Designing a minibinder against a fungal profilin

The target is profilin, a small actin-binding protein, here from a fungus of the class Dothideomycetes.

Target sequence: MSWQAYIDSSLVGTGYIDSAAIFSVDGKDDWAHATNFKISPEEMQVIVGSFTKSSDVLAGGFKVNAVKYMAISTPDSETNPGVLMGRSGKEGFVVAKTTQALILAHHPETVMTPQCVDVVEKLAKYLKDLGY

Starting minibinder, 87 residues: QQRRRGRLSEEELRRQRELSAQLQELFTELEEVLEKGPRQADFDELEQKLDEVEPLFDENEPGNKNLKSQIKSFRRIISVKREAISQ

Predicted structure:
């Protein structure tokens, strides 16, 4: 399955996610993304940094496509390890780290963040089992 | 037994949605407080509201793990922001 097929079928195609991307785990290489997904290198760097030091993202939040998200869960969480969750109004943003990849997903206000997280974590586990 | 382990019943899904909505409202209030210039009393009120929601959370229910995470993050954000306004 191509990386774009993961976006189209396993993320956006679920109906819980309206924009998504998969990057290399260091955030430098764009492997696939939905047409409407945009992120700057500076924004990605903040997100990548949260997986080693979550205090910065807790204090300052993070941005995607110039939209600021308050971090509502950080990757050092015992219950959702390796997952960053953010909120902007009633919309949300979820990032999961695998061995080689970052999965990035936005959910609209009609979706609750736990629903988005379940979708993202399912794909993250699948990729980890494949060595990604 | 009436249901299989690891599968959410209709009642558990409804409860999860209700708890998520209450936390979502609290995060909305926190966002508004931070935007308007917070005071310690604002944080006291928000934490009191969270204290009323937290006992409704059953961490043993399969769908509640990320809600536990969110409750902890809510308190961590307030802790960081209280310190910032104390200085």

All structures and outcomes described here are computed predictions, and none has been tested in the lab.

The starting design lays its first and third helices against profilin. On helix 1, Phe27 rests on target Met70, Ile72 and Arg87, while Leu30 and Glu31 also cover Met70. On helix 3, Gln70 and Ser73 meet target Ile72, and Ile77 lies against target Leu58 and Met70. Earlier in that helix, Asn66 touches target Met85 and Pro114. Salt bridges join binder Lys65 to target Glu121 and binder Arg76 to target Asp76. Each round edits the binder, starting from the best design so far.

Round 1. The pair p.Thr28Asn/p.Ile77Thr is predicted to be deleterious and is dropped. Originally, Thr28 hydrogen-bonds to target Arg87 and Ile77 covers target Leu58 and Met70. The variant cannot be placed reliably, so its contacts are unknown. A smaller, more polar threonine may suit that greasy patch poorly, but either edit could be responsible.

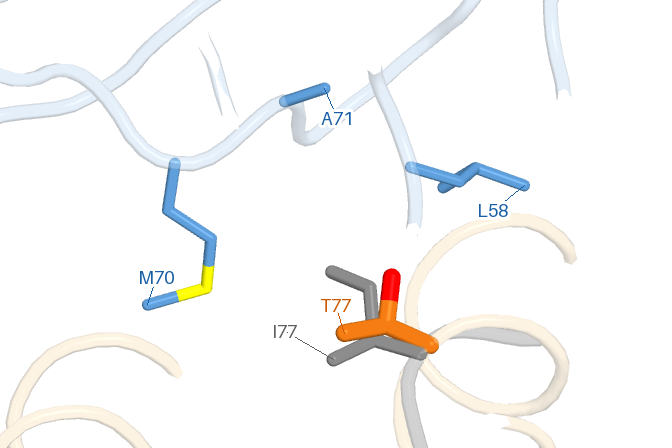
The p.Ile77Thr edit, overlaid on the earlier pose, with the old side chain in gray, the new one in orange and target Leu58, Met70 and Ala71 in blue. These views use one predicted model apiece and draw its polar contacts as dashes; the text goes by what most predictions agree on, which may be fewer bonds.

Round 2. With p.Gln24Tyr/p.Phe27Lys, predicted affinity decreases, and the starting design stays. There, Gln24 has a backbone hydrogen bond with target Arg87, and the Phe27 ring spans target Met70, Ile72 and Arg87. No dependable pose emerges for the variant. Putting a charge on this largely nonpolar surface is a plausible cost, though the tyrosine may contribute.

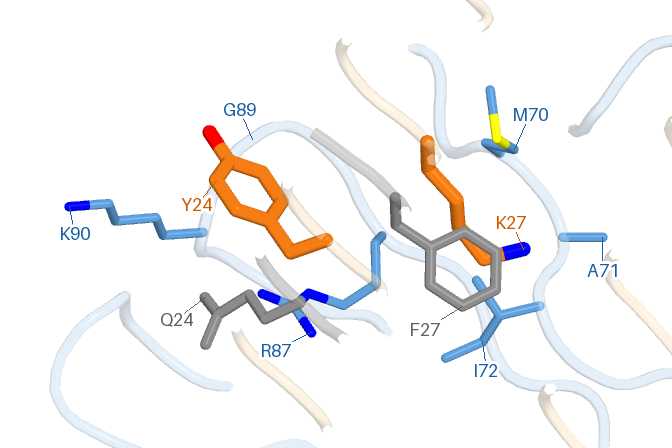
The p.Gln24Tyr/p.Phe27Lys edits beside target Met70, Ile72, Arg87 and Lys90.

Round 3. The edit p.Ser73Asp is predicted to be neutral and is not kept. The binder's serine hydrogen-bonds to the backbone of target Ile72 and Ser73. Aspartate still touches Ile72 but bonds to target Ser73 and the backbone of Thr74, while binder Ile77 loses target Met70. One set of polar contacts seems to replace another of similar value.

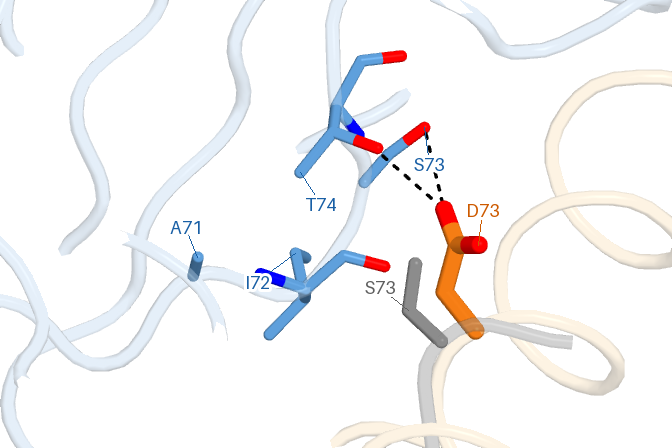
The p.Ser73Asp edit beside target Ile72, Ser73 and Thr74.

Round 4. The edit p.Glu31Arg is expected to reduce affinity and is set aside. Glu31 lies on target Met70 and hydrogen-bonds to the backbone of Gly89, whereas the arginine variant's placement is uncertain. With target Arg87 close by, reversing the charge probably introduces repulsion.

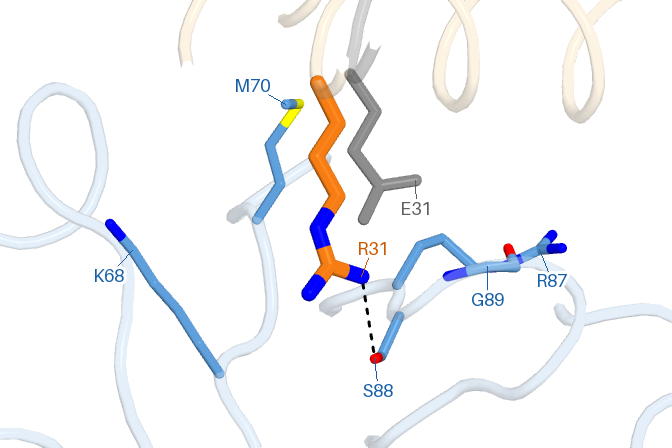
The p.Glu31Arg edit near target Met70, Arg87 and Gly89.

Round 5. The p.Phe27Leu/p.Gln70Arg variant is predicted to bind worse, leaving the starting design in place. Both original residues touch target Ile72, and the variant gives no trustworthy pose to compare. Leucine is hydrophobic but may cover less than the ring does, and arginine brings a charge toward a nonpolar side chain. Their effects cannot be separated.

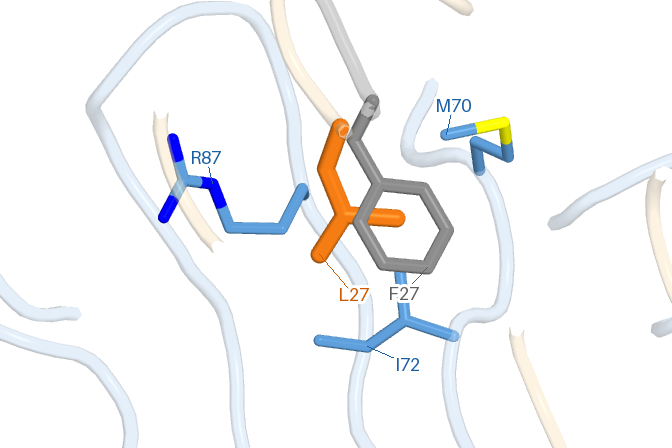
The p.Phe27Leu edit with target Met70, Ile72 and Arg87.

Round 6. The edit p.Asn66Ala is predicted to be strongly beneficial and gives the best design so far. Alanine keeps asparagine's contacts with target Met85 and Pro114 and adds Val117, while binder Leu67 now reaches Pro114 too. Removing a polar amide probably lets the helix settle against this hydrophobic patch. The gain comes despite lost backbone hydrogen bonds with target Arg87 and Ser73, and lost contact between binder Ile77 and target Met70.

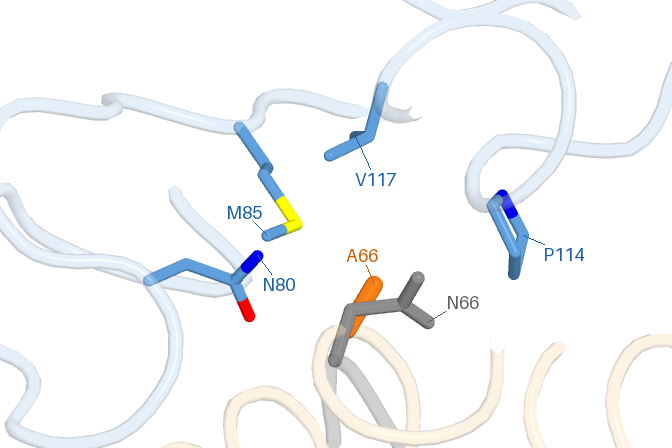
The p.Asn66Ala edit among target Asn80, Met85, Pro114 and Val117.

Round 7. With p.Gln16Ala/p.Arg76Asn, predicted affinity decreases sharply, and both edits are discarded. Arg76 lies along target Leu58, hydrogen-bonds to Thr74 and forms a salt bridge with Asp76, while the short, neutral asparagine only grazes Leu58. Ala16 gives up just a faint contact with target Pro114, so losing the arginine is the likelier cause, although it is not tested alone.

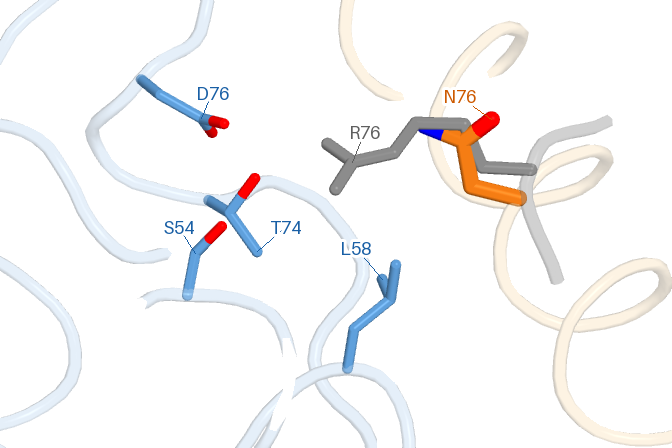
The p.Arg76Asn edit with target Ser54, Leu58, Thr74 and Asp76.

Round 8. The pair p.Gln24Ser/p.Ser69His is expected to reduce affinity greatly and is not kept. Position 24 trades contact with target Lys90 for hydrogen bonds to Arg87. His69 presses on target Ser73 and Ser77, without serine's hydrogen bond to the latter. The binder shifts, gaining contacts at target Ala59, Met70 and Gly89, but its Ala66 leaves target Met85 and Pro114, and its Lys65 leaves Thr79. The bulky histidine may be levering that end of helix 3 away.

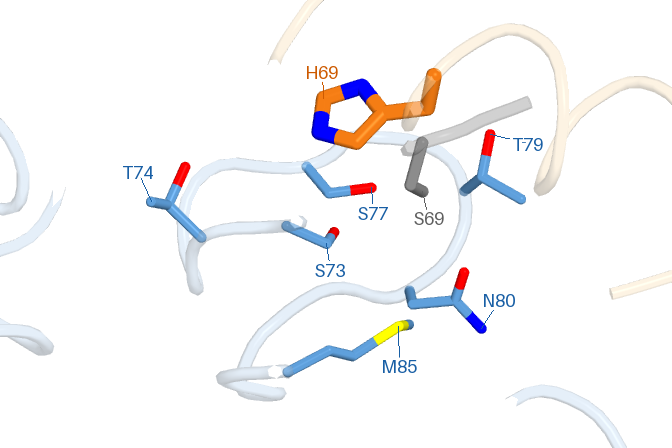
The p.Ser69His edit near target Ser73, Ser77, Thr79 and Met85.

Round 9. The edit p.Gln16Phe is predicted to be deleterious, so glutamine stays. Where Gln16 only brushes target Pro114, phenylalanine lies against Met112, Pro114 and Gln115, and binder Ile77 regains target Met70. These added contacts do not explain the loss.

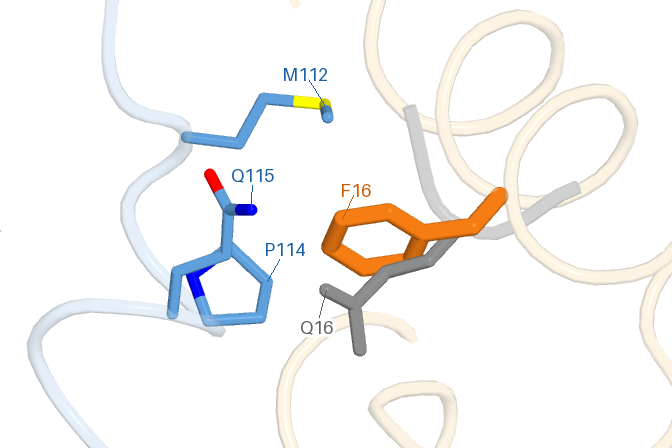
The p.Gln16Phe edit beside target Met112, Pro114 and Gln115.

Round 10. The p.Gln70Asp/p.Ser73His variant is predicted to bind much worse and is dropped. Both original binder residues sit on target Ile72, with the serine also bonding to its backbone. The variant has no reliable pose. A carboxylate beside isoleucine, a large ring in a tight space, or both could be the problem.

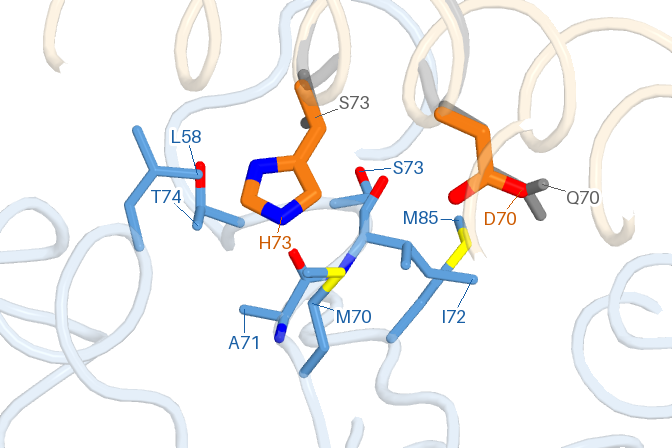
The p.Gln70Asp/p.Ser73His edits, overlaid on the earlier pose, near target Ile72, Ser73 and Thr74.

Round 11. The pair p.Ser20Arg/p.Phe27Tyr is predicted to be strongly deleterious and is also dropped. Ser20 touches target Met112, and Phe27 covers target Met70, Ile72 and Arg87. How the variant sits is unclear. Arginine may be too long for its site, or tyrosine may bury a hydroxyl without a partner.

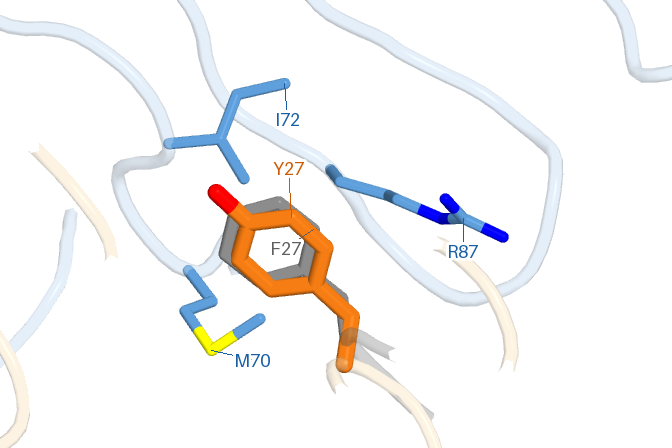
The p.Phe27Tyr edit with target Met70, Ile72 and Arg87.

Round 12. With p.Ser20Asn/p.Gln70Pro, predicted affinity increases, and both edits join Ala66 in the best design so far. Each position keeps its partner, Asn20 on target Met112 and Pro70 on target Ile72. Binder Gln16 gains target Met112, while binder Gln24 loses Lys90 and Ala66 loses Met85. Proline often disrupts helices, but its compact nonpolar ring may suit Ile72 here. Neither edit can be credited alone.

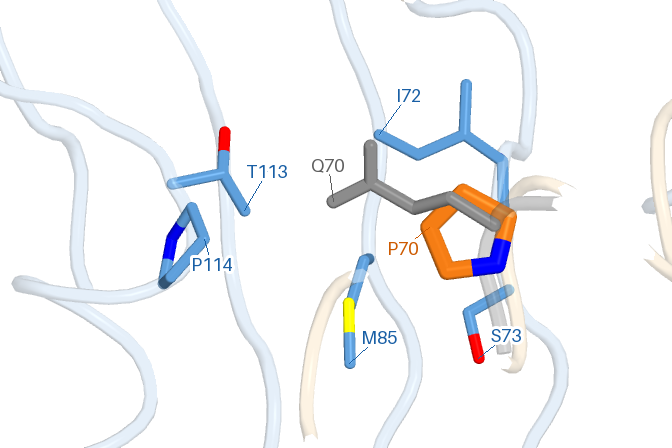
The p.Gln70Pro edit near target Ile72, Met85 and Pro114.

Round 13. The edit p.Asn20Gln is expected to reduce affinity substantially, so asparagine remains. Both amides touch target Met112. Elsewhere, binder Gln24 regains its backbone hydrogen bond with target Arg87, but binder Lys65 and Lys68 both lose target Thr79. One extra methylene may be enough to alter how the binder seats, though the local contact does not explain so large a drop.

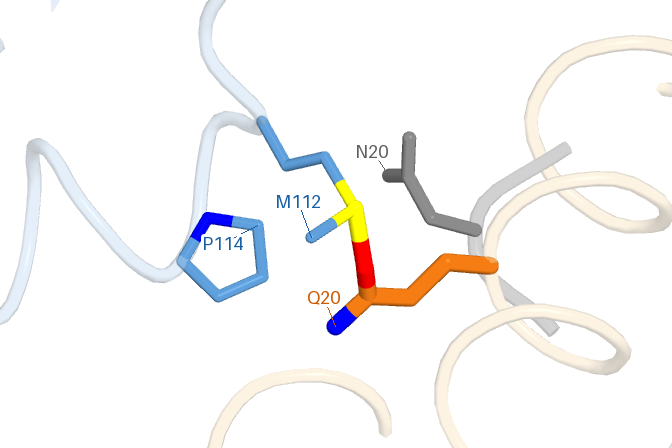
The p.Asn20Gln edit beside target Met112 and Pro114.

Round 14. The pair p.Arg5Ile/p.Ser73Thr is expected to enhance affinity and is carried forward. Arg5, in the binder's opening loop, has no lasting target contact, whereas Ile5 rests against target Asp118 and Lys122. Thr73 keeps serine's packing and backbone hydrogen bond with target Ile72 and also leans on target Ser73. Both edits add packing, so either or both may account for the gain.

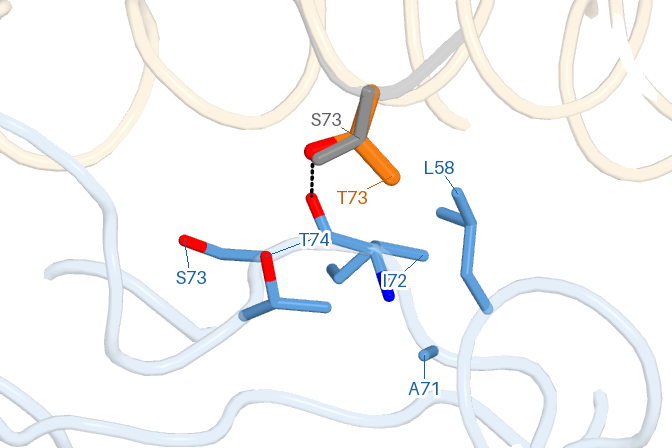
The p.Ser73Thr edit with target Leu58, Ile72, Ser73 and Thr74.

Round 15. The pair p.Lys36Ala/p.Ser86Ala is predicted to be neutral and is not adopted. Neither position engages profilin consistently before or after the change, and alanine is comfortable in helices, which probably explains the lack of effect.

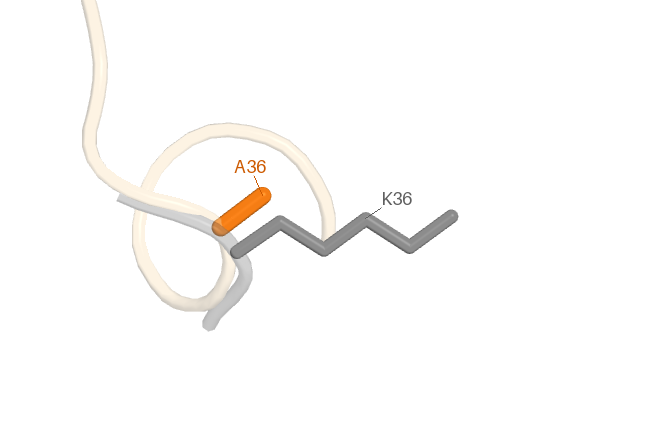
The p.Lys36Ala edit, with no target residue near enough to draw.

Round 16. The p.Arg4Val/p.Lys81Asn variant is predicted to bind far worse and is discarded. Arg4 forms a salt bridge with target Asp118, while valine finds no stable partner. Lys81 hydrogen-bonds to the backbone of target Ala59, but Asn81 bonds to that of Ile72, with the binder in a different pose. The two long, positive side chains may help hold opposite ends of the interface in place.

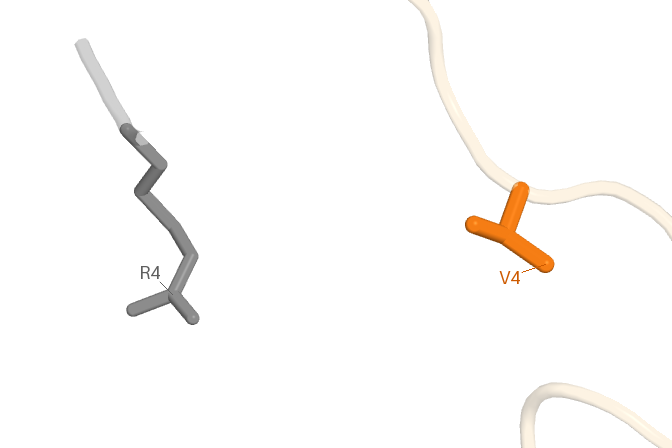
The p.Arg4Val edit, with the old binder overlaid on the new pose and no target residue near enough to draw.

The best design overall comes from round 14. It carries p.Arg5Ile/p.Ser20Asn/p.Asn66Ala/p.Gln70Pro/p.Ser73Thr, has a confidently modelled interface and is predicted to bind far better than the starting design.

Final sequence: QQRRIGRLSEEELRRQRELNAQLQELFTELEEVLEKGPRQADFDELEQKLDEVEPLFDENEPGNKALKSPIKTFRRIISVKREAISQ

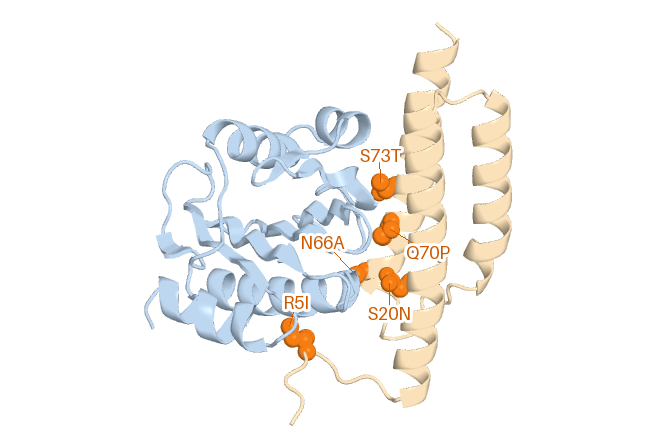
The final complex, with profilin in pale blue, the binder in pale orange and the side chains that differ from the start as orange spheres.

The predictions favor a binder that covers profilin's nonpolar patches with closely fitting side chains. The clearest gain is a small, nonpolar alanine at binder position 66, facing target Pro114 and Val117. Over target Leu58, Met70 and Ile72, the preferred design places Phe27, Pro70 and Ile77, with Thr73 offering a compact hydrogen-bonding side chain to the target backbone. It also sets Asn20 on target Met112 and Ile5 on target Asp118 and Lys122. Apart from Ala66 and the preference for asparagine over glutamine at position 20, these choices rest on paired edits.

Around that core, the predictions favor complementary charges: binder Glu31 with target Arg87, Arg76 with target Asp76, and Arg4 with target Asp118. Binder Lys65 also pairs with target Glu121, while Ser69 and Lys81 supply hydrogen bonds.

On the binder, single edits argue against arginine at 31, phenylalanine at 16 and glutamine at 20. Paired edits add caution about replacing Phe27, placing a charge at 70, putting histidine at 69 or 73, or shortening the basic residues at 4, 76 and 81. In these models, matching size and charge to the site appears to matter more than simply adding contacts.